# Point mutations in a nanobody designed against a DUF4129 domain-containing protein

The target was a DUF4129 domain-containing protein from Halomonadaceae, possibly a single domain of it: MGLFDNFKKKRAIKGYIEKLPNVLVNDYGRQEYYTQLQVRRSIERAGLNSQHQHYALAMYTNHPEFIAYQSEIHENFSYEELREEVGGAYFSGSTDFNCSSVIAASASFGGDSSSIDCSGGGGDGGSN

The starting design was a nanobody (VHH) of 112 residues: EVQLVESGGGLVQAGGSLRLSCVASGITISNNILAWYRQPPGNERDWVATIYRTLTGYADSVKGRFTVSRDNAKNTLYLQMNSLEPEDTATYYCWDNTNQIWGQGTLVTVSS

Predicted structure:
């Protein structure tokens, strides 16, 4: 894996953190998790990187939906490993990131962050 | 009426095995994204396993011990649980992710 590939990956993930939540809310309303098709379509509509979209899927879908994504693209990405990578790089090691964590990460990129109103309950582990 | 009904829970000693069943009625589950979740006492509901088409996925805590499967002819989802540990004590729920439907749950208690 070359340095340019890692750079492109990090830029893609920043786009999924900074821009994608607003696009998803705009396209489909506020949801705790989105279907893999919703996430992929919003990436396409927003002109975001599609080569690294498995990071966005790991961030914004639940486990069952991610398994469906893996089946459709015939890839063996690990949901847990992808979330650990994002959490390590952008959320201080947390893999329980939520809309508030995404907003905070956007602010740390030095760009304007839109106010994202994420009114989710504190439930974990459900298919929510 | 659409229902998912779990069965097979009970009391088992550590190291033992159980097979959970989830029978669907009012829908056909053969091509759905199906999952098992569990809720330990006093805790949140956690993902355990998923089956979709030929692909399965498991939480790290159960890999190698649990197996999810489906019998399309019986419209039934299964969870085979081997090498059970006290930490596996929970109410286990069947989840149809495609239709967003929960079962009622079946209690599994693993005694040391």
């Amino acid at each position: 894996m070359g340095l340019f590939d890692n750079f492109k990956k990090k830029r893609a993930i920043k786009g999924y953190i900074e821009k994608l939540p607003n696009v998803l809310v705009n396209d489909y309303g506020r949801q705790e998790y989105y279907t893999q098709l919703q996430v992929r379509r919003s990436i396409e509509r927003a002109g975001l990187n599609s080569q690294h979209q498995h990071y966005a899927l790991a961030m914004y879908t639940n486990h069952p939906e991610f398994i469906a994504y893996q089946s459709e693209i015939h890839e063996n990405f690990s949901y847990e490993e992808l979330r650990e990578e994002v959490g390590g790089a952008y959320f201080s090691g947390s893999t329980d990131f939520n809309c508030s964590s995404v907003i905070a990460a956007s602010a740390s990129f030095g760009g304007d962050s839109s106010s994202i109103d994420c009114s989710g309950g504190g439930g974990d582990g459900g298919s929510n | 009426e659409v229902q998912l009904v779990e069965s097979g829970g009970g009391l088992v000693q550590a190291g033992g095995s159980l097979r959970l069943s989830c029978v669907a009625s009012g829908i056909t589950i053969s091509n759905n994204i199906l999952a098992w979740y569990r809720q330990p006492p006093g805790n949140e509901r956690d993902w355990v396993a998923t089956i979709y088409r030929t692909l399965t996925g498991y939480a790290d805590s159960v890999k190698g011990r649990f197996t999810v499967s489906r019998d399309n002819a019986k419209n039934t989802l299964y969870l085979q649980m081997n090498s059970l540990e006290p930490e596996d004590t929970a109410t286990y729920y069947c989840w149809d992710n495609t239709n967003q439907i929960w079962g009622q749950g079946t209690l599994v208690t693993v005694s040391s």

The site centred on a helical stretch of the target from His63 to Glu72, with loops nearby. Target Pro64 was surrounded by the binder's Ile33 and Ala35 (CDR1), Tyr37 and Trp47 (framework), Thr50 (CDR2) and Asn97 (CDR3), the last of which also hydrogen-bonded to target Asn62 and Glu65. Further along the helix, the binder's CDR2 residues Tyr52 and Leu55 together covered target Ile67, Ala68, Gln70 and Ser71.

All structures and binding effects described here were computed, and none was measured. Each mutant was made from, and compared with, the working design, meaning the best one so far. Mutations always refer to the binder, and numbering is sequential along each chain rather than by an antibody scheme.

1. Tyr52Lys decreased predicted affinity. The CDR2 tyrosine had lain against target Ala68 and Ser71, whereas the lysine mutant could not be placed on the target with confidence. A flat ring can cover small helix residues in a way that a flexible, charged chain probably cannot.

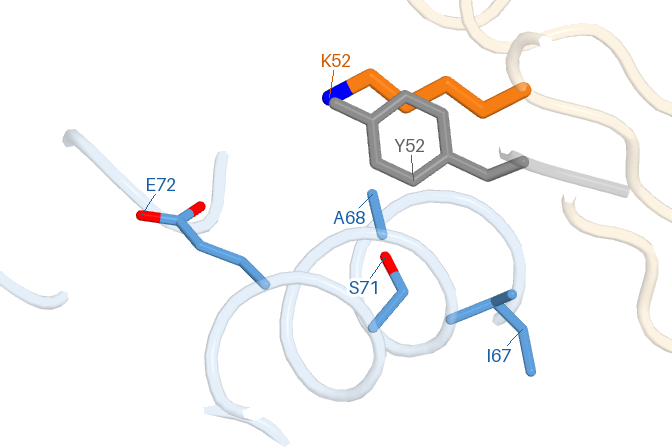
Tyr52Lys near target Ile67, Ala68, Ser71 and Glu72, with the old side chain in gray, the new one in orange and target residues in blue. Only one of the repeated predictions is pictured each time, with dashes for its possible hydrogen bonds; only those that persist from model to model count as bonds in the text.

2. Arg53Trp, also in CDR2, scored below the working design. Neither side chain made a lasting contact with the target, although the binder shifted position in the mutant. The contacts at this position did not explain the loss.

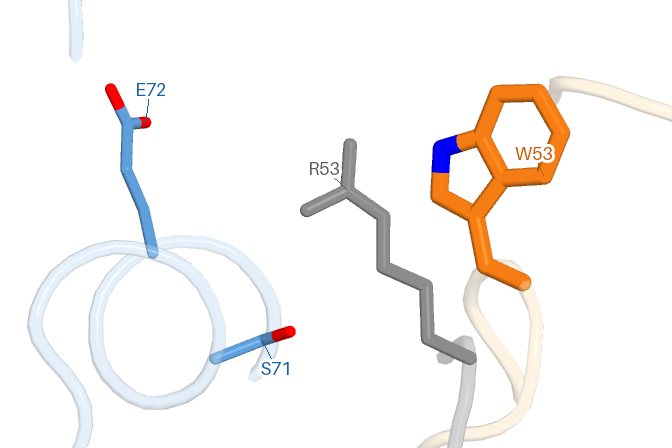
Arg53Trp with target Ser71 and Glu72.

3. Gly57Arg lowered predicted affinity. The CDR2 glycine had only grazed target Ile67, while the arginine packed against it and formed a hydrogen bond to target Asn76. The binder also moved, so the new contacts may have come at the expense of the overall fit.

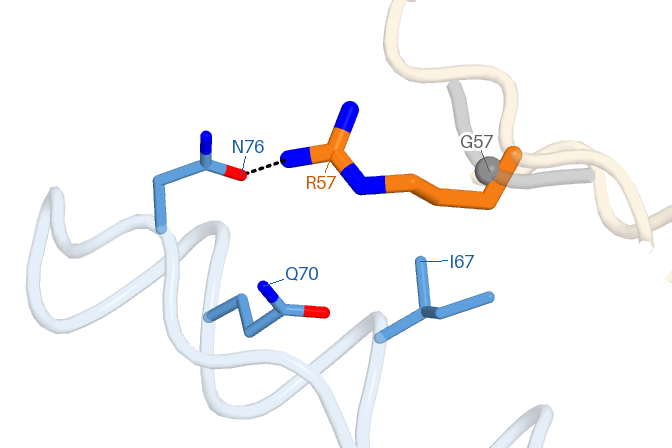
Gly57Arg beside target Ile67, Gln70 and Asn76.

4. Gln100Arg increased predicted affinity and became the working design. The CDR3 glutamine had had no consistent partner, but the arginine both packed against target Tyr33 and hydrogen-bonded to it. Arginine is long and ends in a flat group rich in hydrogen-bond donors, which probably suited a tyrosine at this distance. Binder Ala35 eased away from target Pro64. The new model also showed hydrogen bonds from binder Tyr52 to target Glu72 and from binder Asn97 to target Tyr33.

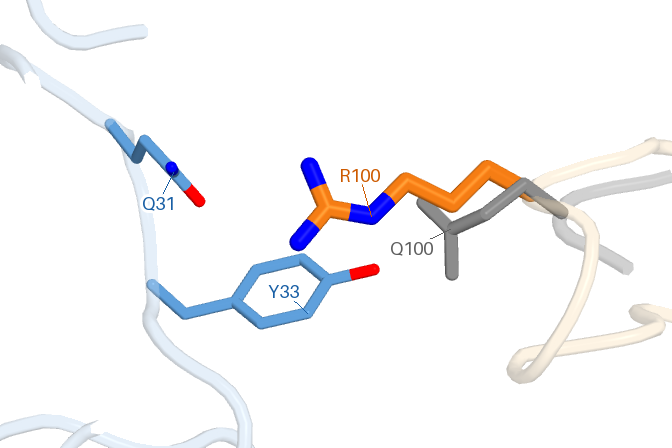
Gln100Arg with target Gln31 and Tyr33.

5. Gly57Val scored far below the new working design. Where glycine had brushed target Ile67, valine left the complex without a reliable binding mode. Although valine might seem a natural partner for isoleucine, it branches close to the backbone, and the position may have lacked the room.

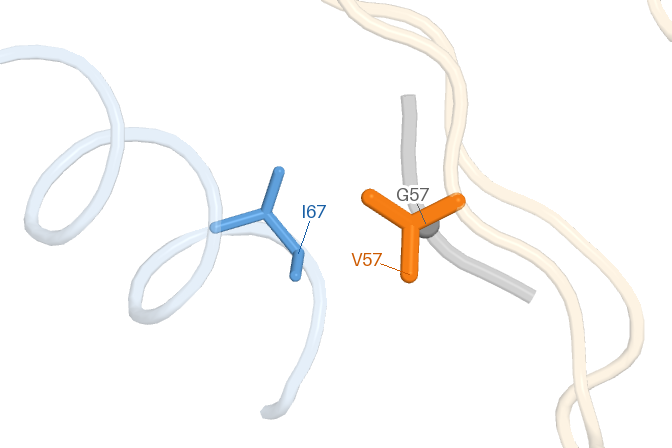
Gly57Val next to target Ile67.

6. Arg100Trp caused a large decrease in predicted affinity. The packing and hydrogen bond with target Tyr33 both disappeared, the tryptophan made only a glancing contact with target Asn62, and the binder shifted. A large, flat side chain was apparently not enough without arginine's reach and polar tip.

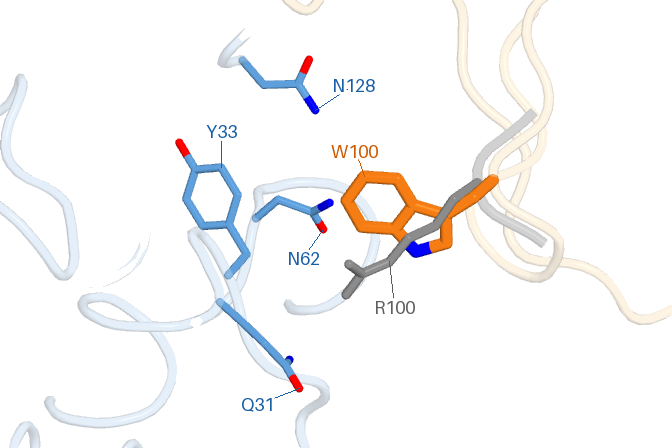
Arg100Trp among target Gln31, Tyr33, Asn62 and Asn128.

7. Thr50Tyr sharply reduced predicted affinity. The small CDR2 threonine had fitted against target Pro64 and Ile67 in the middle of the interface, and with tyrosine no convincing complex emerged. The ring was probably too large for a space where the two proteins already met.

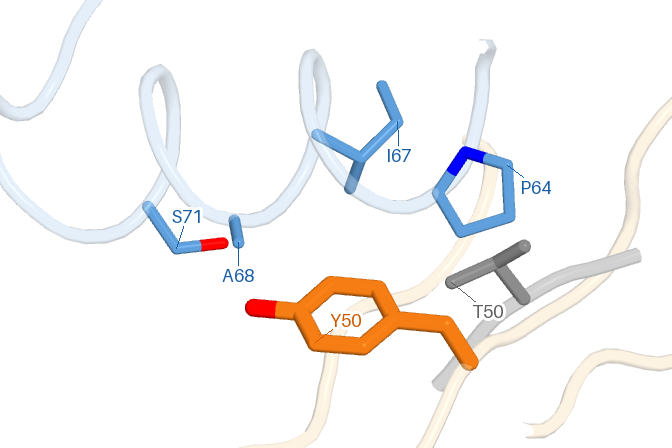
Thr50Tyr facing target Pro64, Ile67, Ala68 and Ser71.

8. Tyr52Arg scored below the working design. Tyrosine had packed on target Ala68 and Ser71 and hydrogen-bonded to Glu72, whereas arginine only skimmed Ala68. Binder Leu55 also lost its contact with target Gln70. Despite the nearby glutamate, the positive charge yielded no salt bridge to make up for the missing ring.

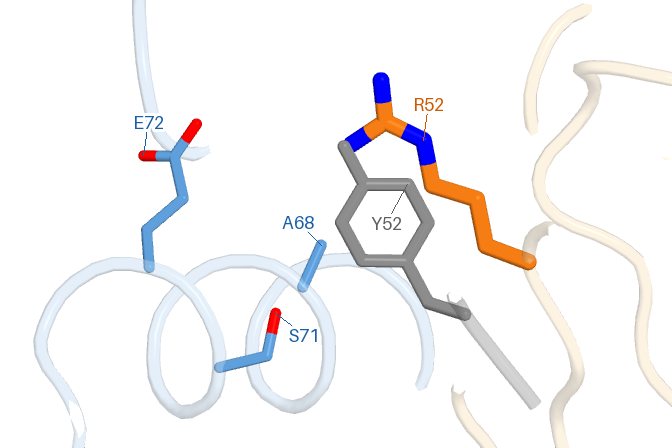
Tyr52Arg with target Ala68, Ser71 and Glu72.

9. Asn97His brought a decrease in predicted affinity. The asparagine had hydrogen-bonded to target Tyr33, Asn62 and Glu65 while resting on Pro64. Histidine packed on Pro64 and Glu65 but kept only the hydrogen bond to Glu65. As the binder shifted, its Ile33 reached target Ile67, and its Thr50 gained packing and a hydrogen bond with target His63. In exchange, binder Tyr37 and Trp47 left target Pro64, and Tyr52 left Ala68. The compact amide, able both to donate and to accept hydrogen bonds, seemed to fit these polar surroundings better than a larger ring.

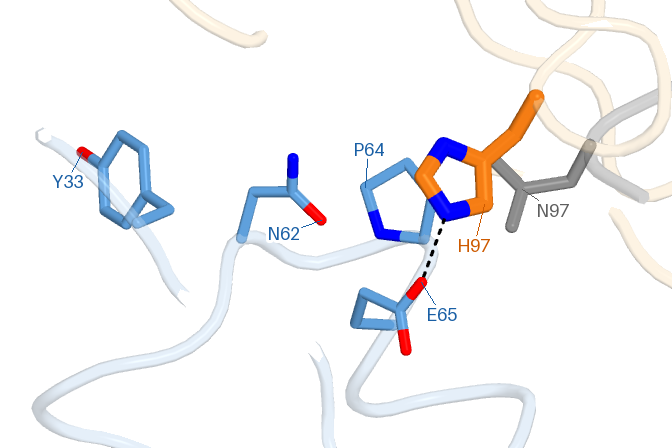
Asn97His among target Tyr33, Asn62, Pro64 and Glu65.

10. Gly57Ser scored below the working design. Serine turned glycine's marginal contact with target Ile67 into proper packing, and binder Ala35 returned to target Pro64, but binder Leu55 lost target Gln70. Even a small side chain here appeared to disturb the way CDR2 lay along the helix.

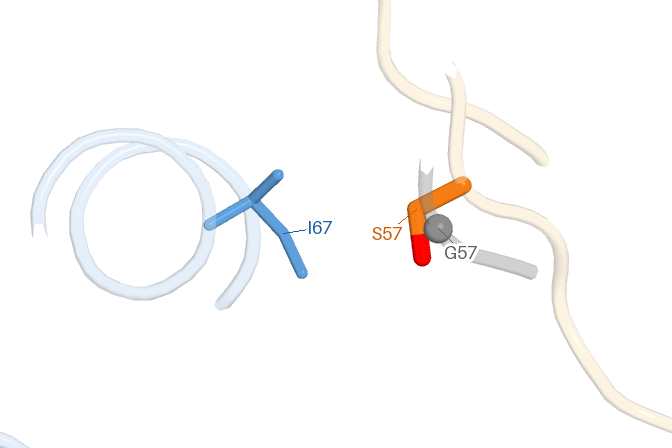
Gly57Ser next to target Ile67.

11. Tyr52Gln decreased predicted affinity greatly. The tyrosine's contacts with target Ala68, Ser71 and Glu72 gave way to a complex whose arrangement was uncertain. Glutamine can hydrogen-bond to a glutamate, but it lacks the broad, rigid surface that tyrosine presumably contributed.

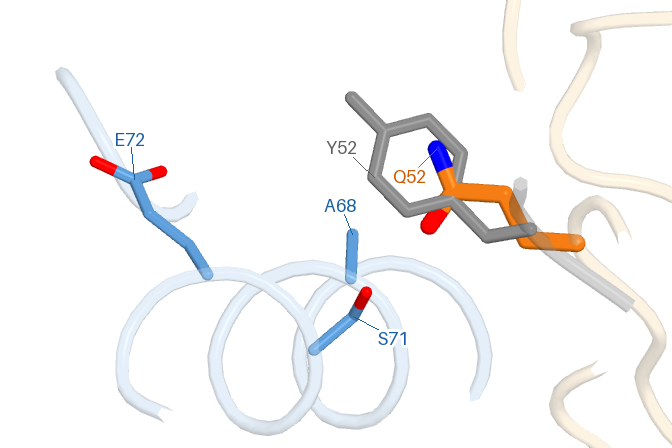
Tyr52Gln with target Ala68, Ser71 and Glu72.

12. Asn97Arg scored far below the working design. No dependable binding mode replaced the one in which asparagine had linked target Tyr33, Asn62 and Glu65. Arginine could in principle pair with Glu65, but, as with histidine, a larger side chain probably could not sit among these closely spaced partners without displacing the binder.

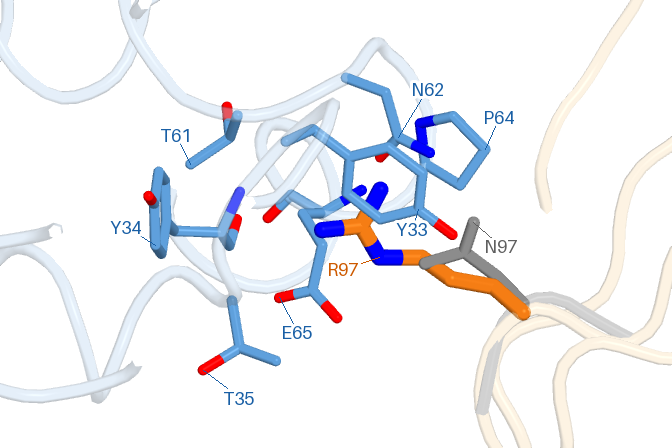
Asn97Arg laid onto the earlier design's pose, with target Tyr33, Tyr34, Thr35, Thr61, Asn62, Pro64 and Glu65.

13. Gly57Met produced a steep fall in predicted affinity. In place of glycine's light touch on target Ile67, the mutant gave no trustworthy pose. Charged, small polar, branched and flexible hydrophobic side chains had now all lost to glycine. This suggested a need for very little bulk or for glycine's backbone freedom, though the contacts did not explain why valine and methionine fared worst.

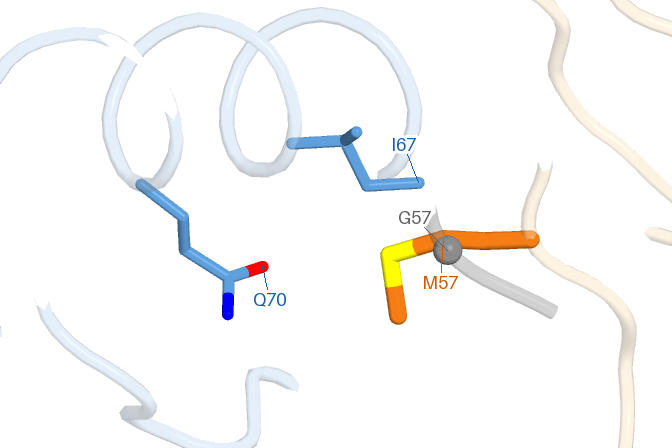
Gly57Met beside target Ile67 and Gln70.

14. Arg100Ile scored well below the working design, with a large drop in predicted affinity. Isoleucine, shorter and unable to hydrogen-bond through its side chain, lost target Tyr33 and found no other steady partner. Binder Ala35 regained its packing on target Pro64, but this did not compensate. Together with the tryptophan mutant, the result pointed to a need for a long, polar side chain.

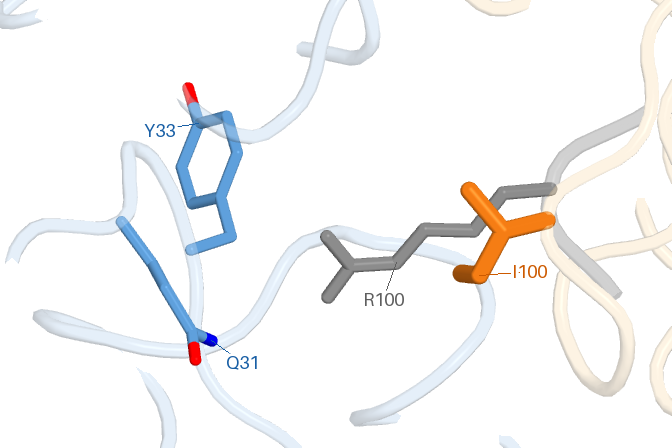
Arg100Ile with target Gln31 and Tyr33.

15. Tyr52Gly lowered predicted affinity. Removing the side chain abolished its contacts with target Ala68, Ser71 and Glu72. Binder Trp47 picked up target Ile67, but binder Ile33 lost Ala68 and Tyr37 lost Pro64, so the ring may also have helped to seat the rest of the interface. The contacts did not show why glycine cost less than glutamine.

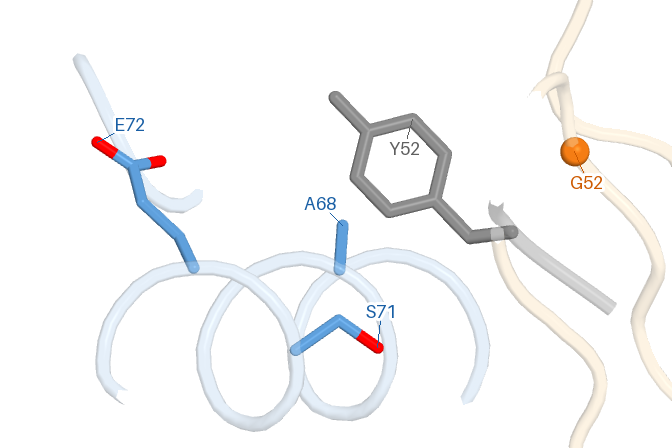
Tyr52Gly with target Ala68, Ser71 and Glu72.

16. Ala35Asp led to a large decrease in predicted affinity. The CDR1 alanine had been only just in contact with target Pro64, yet the aspartate mutant had no well-defined position on the target. A carboxylate is costly to shield from water, and the nonpolar proline ring could probably offer it nothing in return.

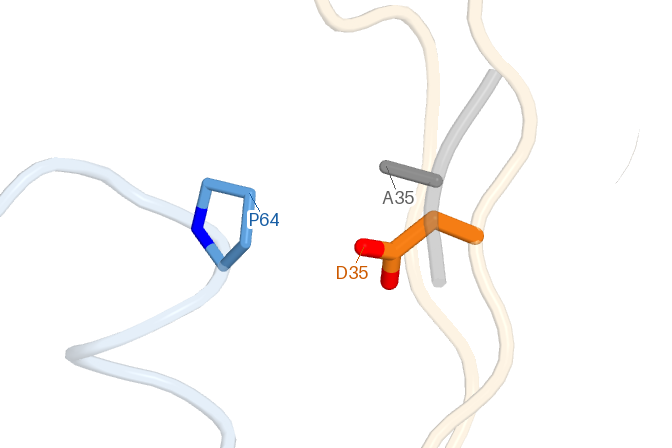
Ala35Asp facing target Pro64.

17. Leu55Ile left predicted affinity essentially unchanged, and the working design was kept. Leucine had spanned target Ile67, Gln70 and Ser71, while isoleucine held only Ser71. Binder Ala35 again packed on target Pro64, which may have offset the loss, or the exact hydrophobic shape at position 55 may have mattered little.

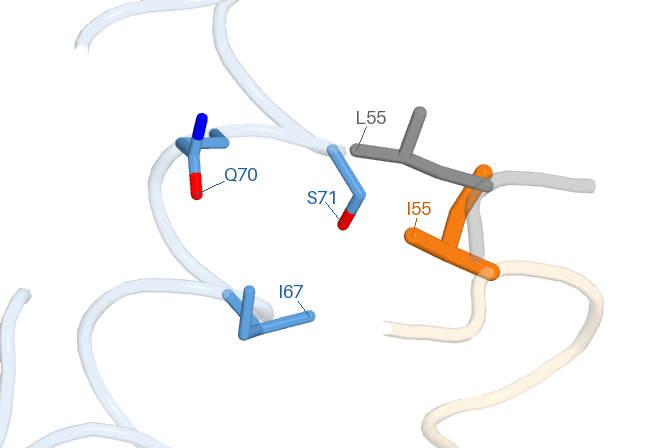
Leu55Ile against target Ile67, Gln70 and Ser71.

18. Leu55Lys scored above the working design and was carried forward. Lysine preserved the packing on target Ile67, Gln70 and Ser71 and added a hydrogen bond to target Asn76. Its hydrocarbon stem probably stood in for leucine while its amino group reached the loop beyond the helix. Arginine at position 57 had also reached Asn76, but with a shift of the binder that was not seen here.

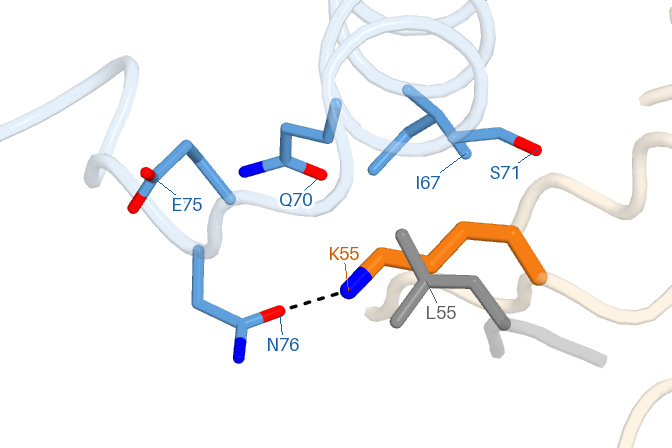
Leu55Lys with target Ile67, Gln70, Ser71, Glu75 and Asn76.

The best design overall carried Gln100Arg and Leu55Lys, and its sequence was: EVQLVESGGGLVQAGGSLRLSCVASGITISNNILAWYRQPPGNERDWVATIYRTKTGYADSVKGRFTVSRDNAKNTLYLQMNSLEPEDTATYYCWDNTNRIWGQGTLVTVSS

Its predicted affinity was far above that of the starting design, and its interface was modelled with moderate confidence. In this model, binder Arg100 also hydrogen-bonded to target Gln31, binder Arg53 formed a salt bridge with target Glu72, and binder Tyr37 packed on target Asp124 as well as Pro64.

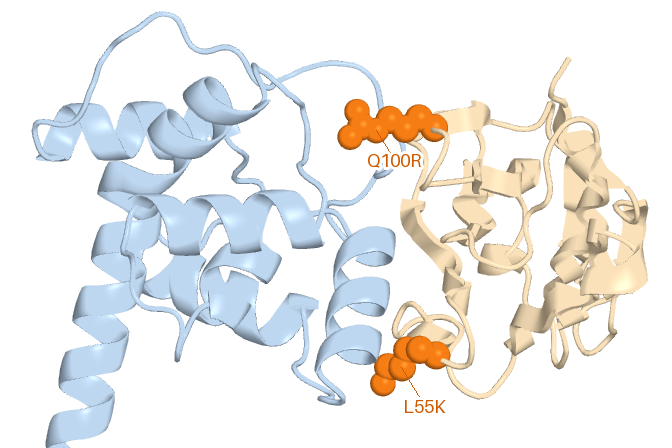
The final complex, with the target in pale blue, the binder in pale orange and the side chains that differ from the start as orange spheres.

For this target, the predictions favored a close-fitting core around its Pro64, Ile67 and Ala68, built from the binder's Ile33, Tyr37, Trp47 and Thr50. They favored tyrosine at binder position 52, to cover target Ala68 and Ser71 and bond to Glu72, and a compact asparagine at 97, to link target Tyr33, Asn62 and Glu65. At the edges they favored long, positively charged side chains: arginine at 100 for target Tyr33 and Gln31, lysine at 55 to lie along the helix and reach target Asn76, and the original arginine at 53 near target Glu72.

Positive charge was no general remedy, since it lowered predicted affinity at binder positions 52, 57 and 97. The predictions also argued against extra bulk at 50 or 97, an acidic residue at 35, hydrophobic replacements at 53 or 100, and any of the side chains tried in place of Gly57. New contacts were predicted to help when they extended the interface while leaving its core in place.